# Side-chain swaps in a minibinder against a bacterial PilT protein domain protein

The target was a bacterial PilT protein domain protein.

Target sequence: MKLLLDTHIVLWWLGMPERLRPEVHRTIADSDNLVFFSAVNSWEIAIKVSLGKLPVLDLEEMHRDLEKDYIRPLPVLPEHTQALVDLPWLHKDPFDRLLLAQAQHEELTLVTRDEAILAYPVSLLQG

Starting binder sequence: RARRLARYLKKPTEQSLPYIEIAEEFVERGLPYDEDSLEALEEIAEEIAEARGVDDLEDALIMAVAYFLKALEEAQ

Predicted starting complex, target first:
Amino acid sequence: MKLLLDTHIVLWWLGMPERLRPEVHRTIADSDNLVFFSAVNSWEIAIKVSLGKLPVLDLEEMHRDLEKDYIRPLPVLPEHTQALVDLPWLHKDPFDRLLLAQAQHEELTLVTRDEAILAYPVSLLQG
Amino acid sequence: RARRLARYLKKPTEQSLPYIEIAEEFVERGLPYDEDSLEALEEIAEEIAEARGVDDLEDALIMAVAYFLKALEEAQ
């Protein structure tokens, strides 16, 4: 499988992996799967820190540890932003919408805990 | 260790205080970090997060857990 993690899944993986469903944890850990974290995840965390909604975090160490787990960085490309044009407005979170657009364009399965986005025409795995 | 999020915490600021408050409540109640305690931890996190105006309750829980685990390690 090819997986893209949403931001809460990234945080749960690093801080509270027991909260992930056991099937989801196994799927992320399986070396036969390609697993990505997005620059959108990093952007969301950085914005929340700058707004005072998260404590200050060492993002460089966080990214290094994700890569040690074979969770690969996915950059944001113009093609990803263009894919937003075709994405319906089912909710308003701009970070989630760009992740969904990336997942659609790159043919990834988005791993998420958010039931509100299950209605999107994108492959999803509930975390 | 799979609880690496605690290691990424930098120097606390005023905006860390709600999450530290939740973590202190976890300690005061003597709650273990385990599957049986998760619902209680969530309820405490939601209550304090709402009282402190924290918008994202998932953020409240995971950051509070990070501070809680950091505090447990430092107490040893």
């Amino acid at each position: 499988m090819k997986l893209l993690l949403d931001t809460h899944i990234v945080l749960w993986w690093l801080g509270m992996p027991e909260r992930l469903r056991p099937e989801v944890h196994r799927t992320i850990a399986d070396s036969d799967n390609l697993v990505f974290f997005s620059a959108v995840n990093s952007w969301e965390i950085a914005i929340k820190v700058s707004l005072g909604k998260l404590p200050v975090l060492d993002l460089e160490e966080m990214h290094r540890d994700l890569e040690k787990d074979y969770i690969r960085p996915l950059p944001v490309l113009p093609e990803h932003t263009q894919a937003l044009v075709d994405l319906p407005w089912l909710h308003k979170d701009p970070f989630d919408r760009l992740l969904l657009a990336q997942a659609q364009h790159e043919e990834l399965t988005l791993v998420t805990r958010d039931e509100a986005i299950l209605a999107y025409p994108v492959s999803l795995l509930q975390g | 260790r799979a609880r690496r999020l605690a290691r990424y915490l930098k120097k606390p600021t005023e905006q860390s205080l709600p999450y530290i408050e939740i973590a202190e409540e976890f300690v005061e109640r003597g709650l273990p970090y385990d599957e049986d305690s998760l619902e209680a931890l969530e309820e405490i996190a939601e209550e304090i997060a709402e009282a402190r105006g924290v918008d994202d309750l998932e953020d409240a829980l995971i950051m509070a857990v990070a501070y809680f685990l950091k505090a447990l390690e430092e107490a040893q």

All structures, and every gain, loss or lack of change, were computed rather than measured.

## Leu9Tyr

In the starting design, binder Leu9 sat in a loop and rested against target Pro55 and Leu57. With tyrosine there, the candidate ranked far lower, and the starting design remained the running best. No reliable binding pose emerged, so the new contacts were unknown. The larger, more rigid ring may not have fitted a spot that suited leucine.

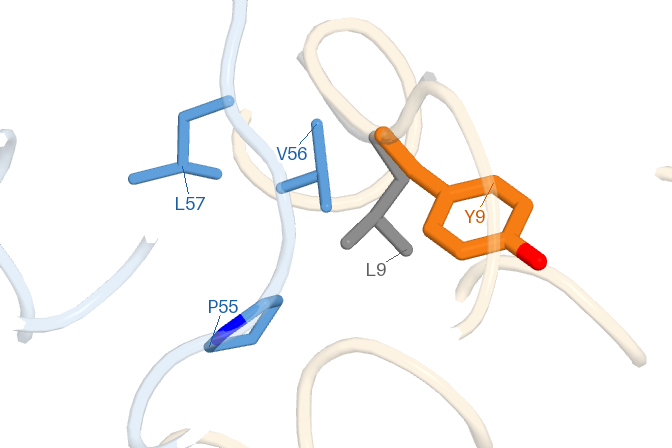
Leu9Tyr beside target Pro55, Val56 and Leu57, with the old side chain in gray, the new one in orange and target residues in blue. Each close-up shows one of several predicted models, with close polar atoms joined by dashes; only those that persist from model to model count as bonds in the text.

## Gln15Pro

Binder Gln15, in helix 2, lay against target Gly52. Swapping it for proline was predicted to impair binding. Pro15 made no lasting contact, binder Tyr19 lost its hydrogen bond to the backbone of target Lys53, and the binder's N-terminal residues changed partners. Proline lacks a backbone NH and may have distorted the helix that also carried Tyr19.

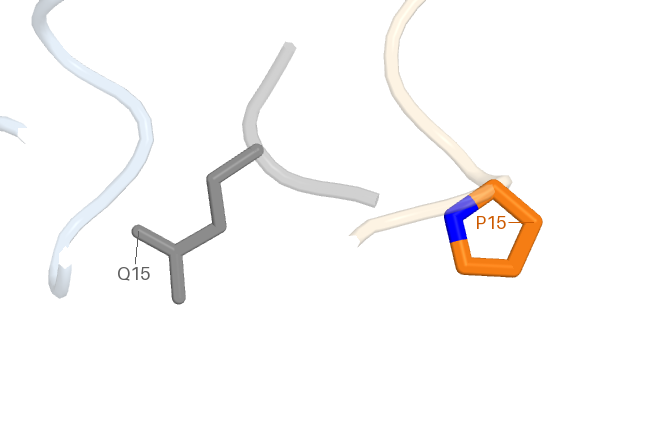
Gln15Pro, with the old binder superposed on the new pose and no target residue near enough to draw.

## Leu9Lys

This candidate put lysine in place of binder Leu9, the loop residue touching target Pro55 and Leu57. It came out far behind in the prediction and could not be placed on the target with confidence. A charged group was probably costly against these nonpolar residues. Together with the tyrosine result, this suggested a need for a hydrophobic side chain of about leucine's size.

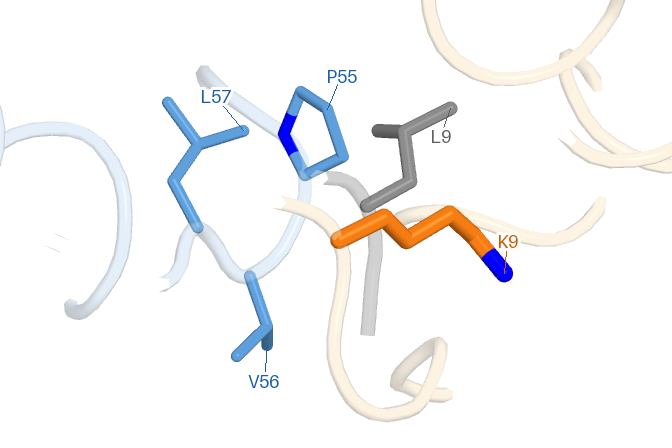
Leu9Lys with target Pro55, Val56 and Leu57.

## Arg4Tyr

Binder Arg4, in helix 1, formed a salt bridge with target Asp69, leaned on target Asp65 and shared a backbone hydrogen bond with target Leu14. Tyrosine left the ranking essentially unchanged and was not adopted. Tyr4 only grazed target Leu14 and Gly15, and binder Leu5 lost its backbone bond to Leu14. However, binder Arg3 took over the salt bridge to Asp69, which may have offset the losses.

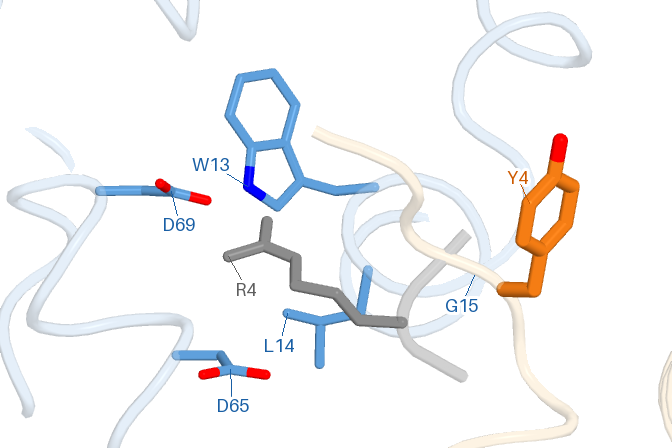
Arg4Tyr with target Trp13, Leu14, Gly15, Asp65 and Asp69.

## Tyr8Asp

Binder Tyr8, in helix 1, lay among target Leu14, Glu61, Met62 and Asp65. It hydrogen-bonded to Asp65, and its backbone paired with that of target Asp58. The predicted effect of aspartate was strongly negative, and no dependable pose was found. The swap removed the ring and brought a negative charge to an acidic patch, so lost packing and repulsion were both plausible causes.

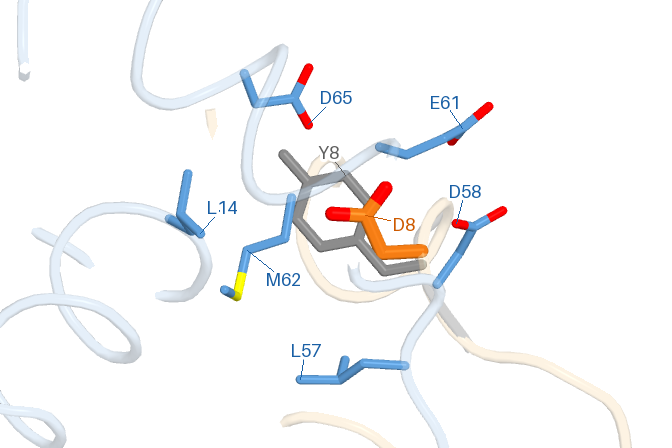
Tyr8Asp among target Leu14, Leu57, Asp58, Glu61, Met62 and Asp65.

## Thr13Lys

Binder Thr13, a loop residue, only brushed target Val56. The lysine candidate ranked lower than the running best. Lys13 found no stable partner and binder Gln15 came away from target Gly52, although binder Glu35 gained a salt bridge with target Arg19. Direct contacts explained little here; threonine may have helped shape the loop leading into helix 2.

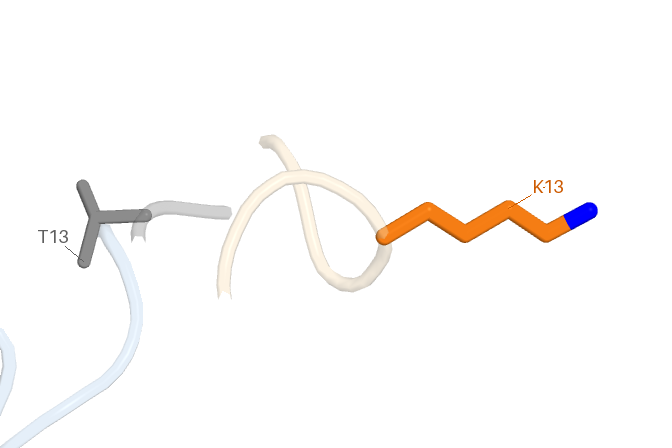
Thr13Lys, with the old binder overlaid on the new pose and no target residue within drawing distance.

## Asp56Lys

From a binder loop, Asp56 made a hydrogen bond to target His8 and a salt bridge with target Lys48. When lysine replaced it, the modelled interaction got weaker. Lys56 held no steady contact, and binder Glu58 stopped packing against target His8 and Trp12. Reversing the charge probably turned attraction to Lys48 into repulsion and unsettled the nearby end of helix 4.

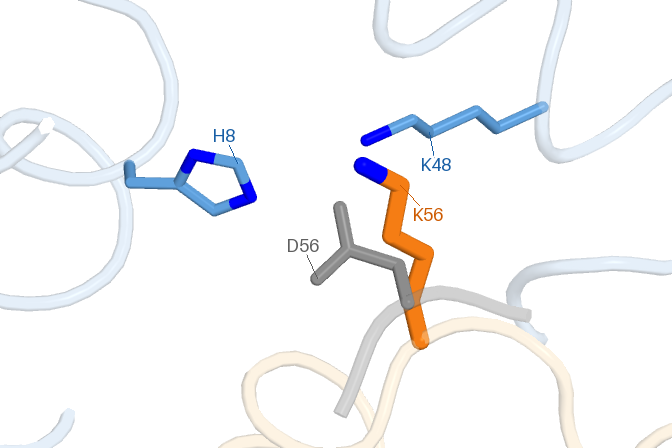
Asp56Lys with target His8 and Lys48.

## Lys10Tyr

Binder Lys10, in a loop, ran along target Val56, Leu57 and Asp58, with a backbone-to-backbone hydrogen bond to Val56. Tyrosine came out behind in the prediction. It touched the same residues but lacked the backbone bond, and binder Tyr19 lost its contacts with target Lys53 and Pro55. The ring may have shifted the loop, at a cost that new packing by binder Arg4, Tyr8 and Lys11 did not repay.

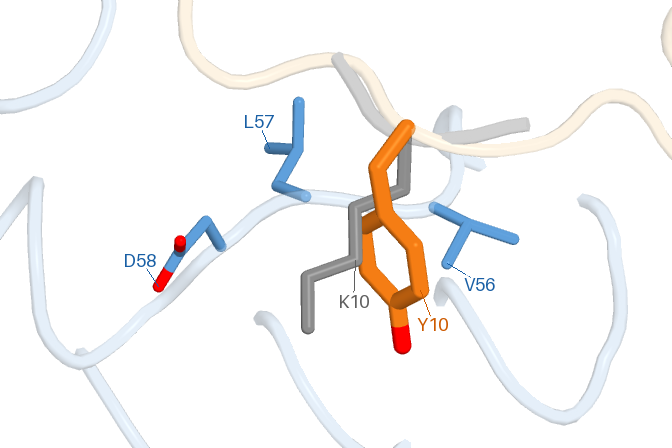
Lys10Tyr alongside target Val56, Leu57 and Asp58.

## Tyr67Arg

Binder Tyr67, in helix 4, packed against target Pro55. Arginine was predicted to impair binding severely, and the binder's placement became uncertain. Aromatic rings sit well against proline, and a flexible, charged side chain was probably a poor substitute in the nonpolar cluster that binder Leu9, Tyr19 and Met63 also formed around it.

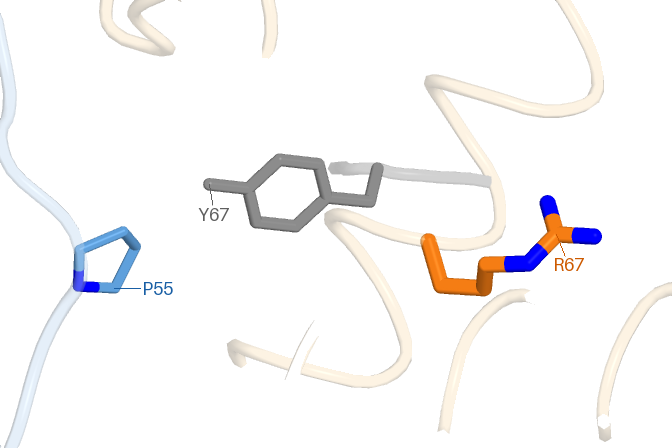
Tyr67Arg beside target Pro55, with the variant superposed on the earlier design's pose.

## Tyr8Lys

Here lysine replaced binder Tyr8, which had contacted target Leu14, Asp58, Glu61, Met62 and Asp65. The candidate ranked far lower and gave no trustworthy pose. A positive charge might have seemed suited to the acidic neighbors, yet neither charge served at this position. The likelier requirement was the ring's packing against Leu14 and Met62, perhaps with its hydrogen bond to Asp65.

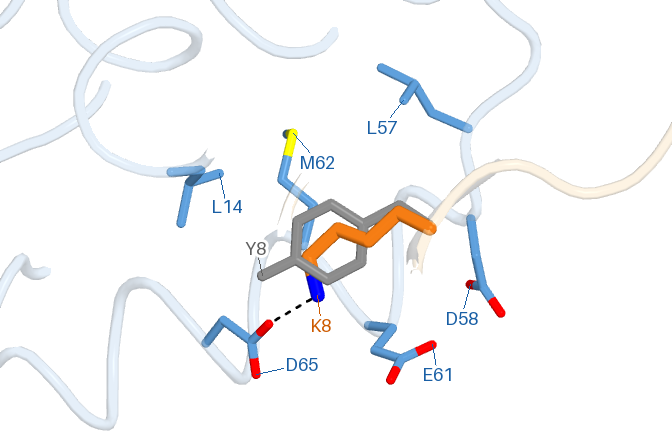
Tyr8Lys among target Leu14, Leu57, Asp58, Glu61, Met62 and Asp65.

## Ile62Leu

Binder Ile62, in helix 4, sat against target Leu11 and Trp12. With leucine, the modelled interaction got much stronger, and this candidate became the running best. Leu62 kept those contacts and also reached target Met16. Elsewhere, binder Gln15 gained a hydrogen bond to the backbone of target Leu54, and binder Glu58 gained one to target His8.

Leucine is the same size as isoleucine, but it branches farther from the backbone and is more comfortable in a helix. That probably let helix 4 settle better onto this hydrophobic patch.

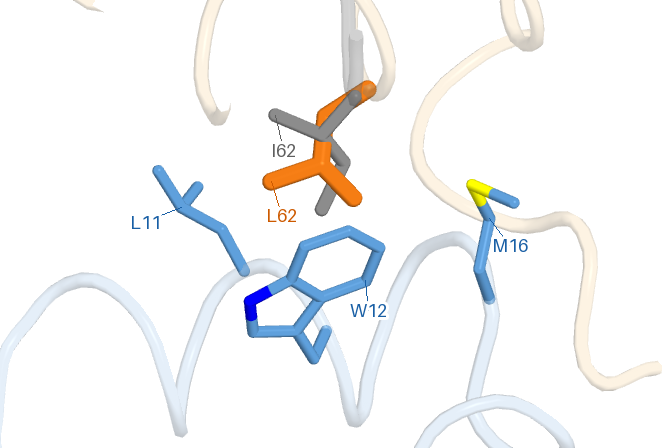
Ile62Leu with target Leu11, Trp12 and Met16.

## Asp59Phe

In the running best, now carrying Leu62, binder Asp59 in helix 4 hydrogen-bonded to target His8, formed a salt bridge with target Lys48 and touched target Leu54. Phenylalanine had a large negative predicted effect. Its ring packed against target Thr7, His8, Leu11, Lys48 and Leu54, but the polar bonds were gone, as were binder Gln15's bonds to the target backbone. Broader packing apparently could not replace a well-paired carboxylate.

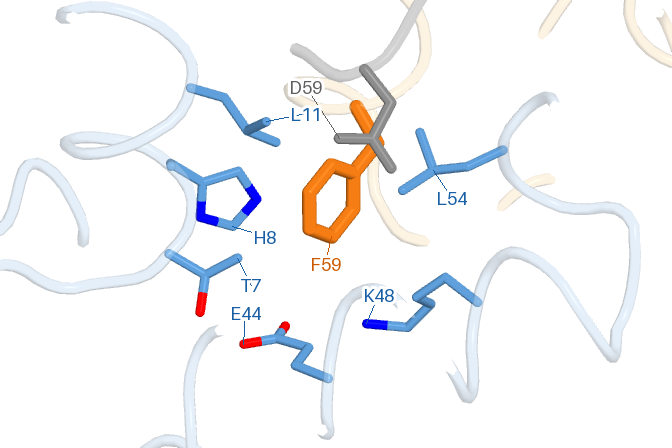
Asp59Phe with target Thr7, His8, Leu11, Glu44, Lys48 and Leu54.

## Gln15Lys

Binder Gln15 now hydrogen-bonded to the backbone of target Val49 and Leu54, besides touching target Gly52. The lysine candidate came out far behind in the prediction. Lys15 retained only the Gly52 contact, and binder Leu61 and Leu62 both lost touch with target Met16. Glutamine's amide can both donate and accept hydrogen bonds, which probably suited this target loop in a way that neither lysine nor proline could match.

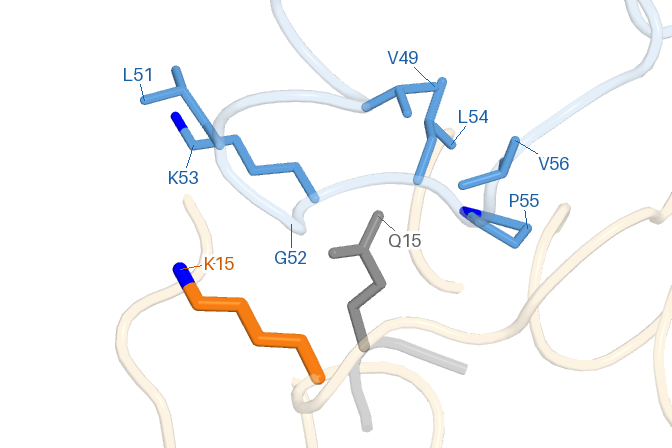
Gln15Lys near target Val49 and the stretch from Leu51 to Val56.

## Asp56Thr

This swap placed threonine at binder Asp56, the loop partner of target His8 and Lys48. The modelled interaction got much weaker. Thr56 made only glancing contact with Lys48. Binder Gln15 and Tyr19 lost their hydrogen bonds to the target backbone, while binder Lys11 gained a backbone bond to target Val56. Since a neutral residue and a positive one both fell behind, the negative charge itself seemed to matter.

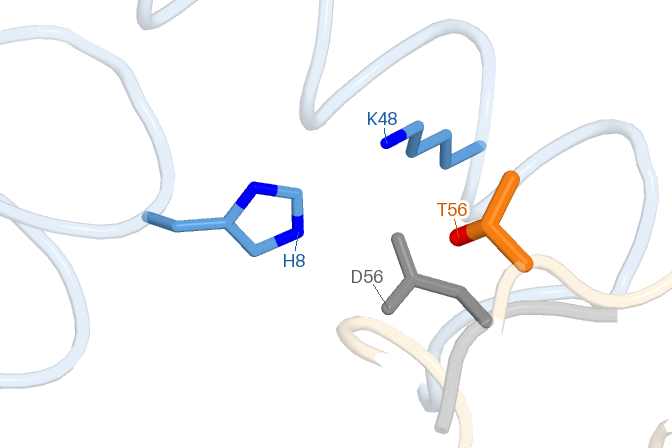
Asp56Thr with target His8 and Lys48.

## Leu62Phe

Binder Leu62 lay against target Leu11, Trp12 and Met16. Enlarging it to phenylalanine gave a lower-ranked candidate, so leucine stayed. Phe62 kept Leu11 and Trp12 but traded Met16 for target Leu57, and binder Gln15 and Tyr19 lost their bonds to the target backbone. The extra bulk may have nudged the binder out of position. Among the hydrophobic residues tried here, shape appeared to count for more than size.

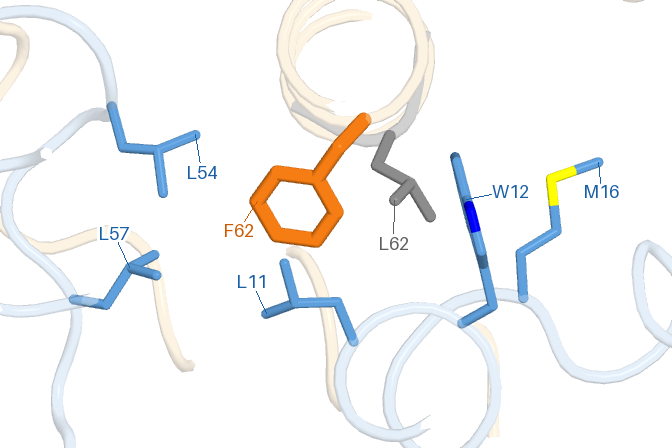
Leu62Phe with target Leu11, Trp12, Met16, Leu54 and Leu57.

## Leu5Val

In the running best, binder Leu5 in helix 1 rested on target Gly15. Valine was predicted to impair binding greatly. Val5 touched target Leu14 and Gly15, but helix 4 contacts rearranged: binder Leu62 lost target Trp12 and gained Gly15, and binder Glu58 lost target His8. The local contacts did not explain so large a drop. A shorter side chain, branched next to the backbone, may have altered how both helices sat.

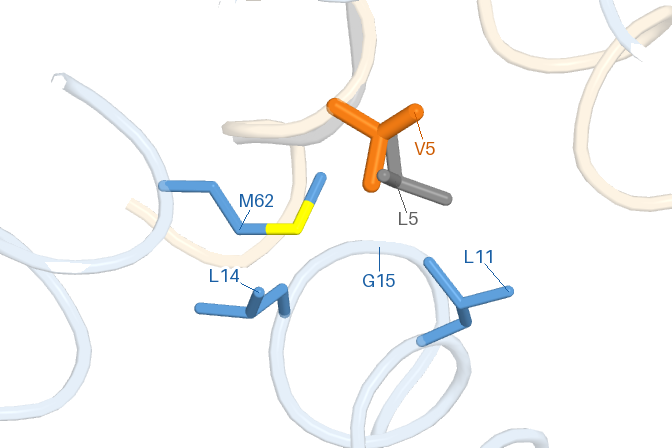
Leu5Val with target Leu11, Leu14, Gly15 and Met62.

## Leu61Ile

Binder Leu61, in helix 4, contacted target Trp12 and Met16. The predicted effect of isoleucine was negative. Ile61 held on to Trp12 but not Met16, and the hydrogen bonds from binder Gln15 and Tyr19 to the target backbone disappeared. As at binder position 62, branching close to the backbone seemed to make Met16 harder to reach.

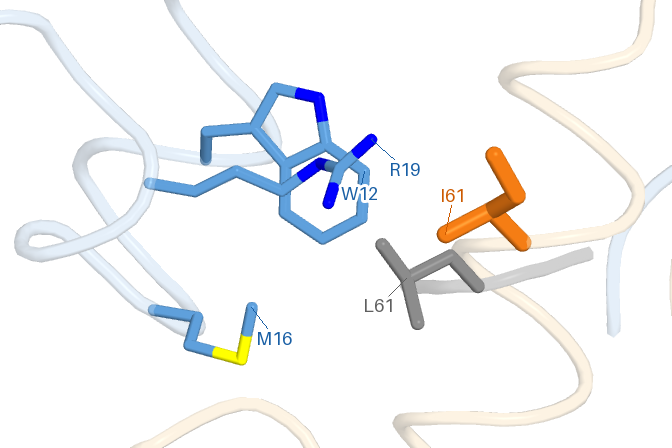
Leu61Ile with target Trp12, Met16 and Arg19.

## Arg3Tyr

Binder Arg3, in the N-terminal loop, had paired with target Glu18 in the starting design, but in the running best it only skimmed target Leu14 and Gly15. The tyrosine candidate came out ahead in the prediction and became the running best.

Tyr3 packed against target Gly15 and Met16, and binder Arg4 gained packing on target Leu14. Binder Tyr33 lost its contacts with target Glu18, and binder Glu58 its hydrogen bond to target His8. Glycine leaves the backbone accessible to a flat ring, and covering that surface probably outweighed the losses.

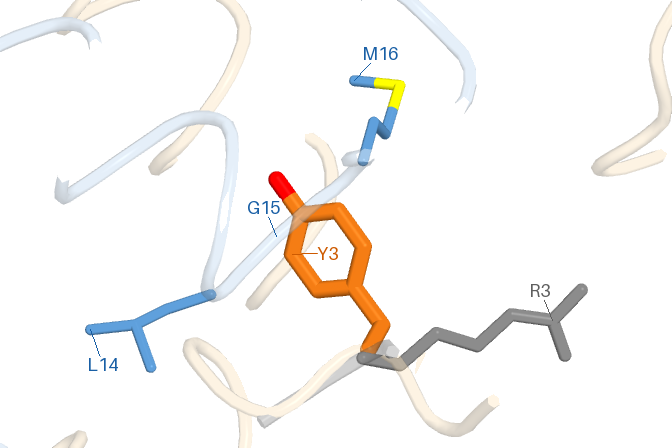
Arg3Tyr with target Leu14, Gly15 and Met16.

## Final design: Arg3Tyr/Ile62Leu

The best design overall carried Arg3Tyr/Ile62Leu. It ranked far higher than the starting design, and its interface was predicted with confidence.

Final binder sequence: RAYRLARYLKKPTEQSLPYIEIAEEFVERGLPYDEDSLEALEEIAEEIAEARGVDDLEDALLMAVAYFLKALEEAQ

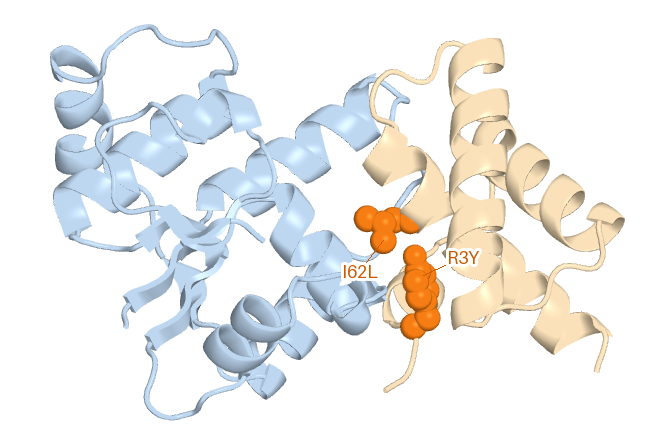
The whole final complex, with the target in pale blue, the binder in pale orange and the side chains changed by Arg3Tyr/Ile62Leu as orange spheres.

## What the predictions favored

On the target's nonpolar surface around Leu11, Trp12, Leu14, Gly15 and Met16, the predictions favored leucine at binder positions 5, 61 and 62 and tyrosine at position 3. Around target Pro55, they favored binder Leu9 and Tyr67. Binder position 8 did best with tyrosine, which combined packing on target Leu14 and Met62 with a hydrogen bond to target Asp65.

The preferred polar contacts came from aspartates at binder positions 56 and 59, facing target His8 and Lys48, and from glutamine at position 15, bonding to the backbone of target Val49 and Leu54. Keeping binder Lys10, with its backbone bond to target Val56, and nearby binder Thr13 was also favored, whereas position 4 tolerated tyrosine.

The predictions argued against charges at binder positions 8, 9 and 67, removal of either aspartate, and proline or lysine at 15. They also disfavored aromatic rings at 9, 10 and 62, and side chains branched next to the backbone at 5, 61 and 62.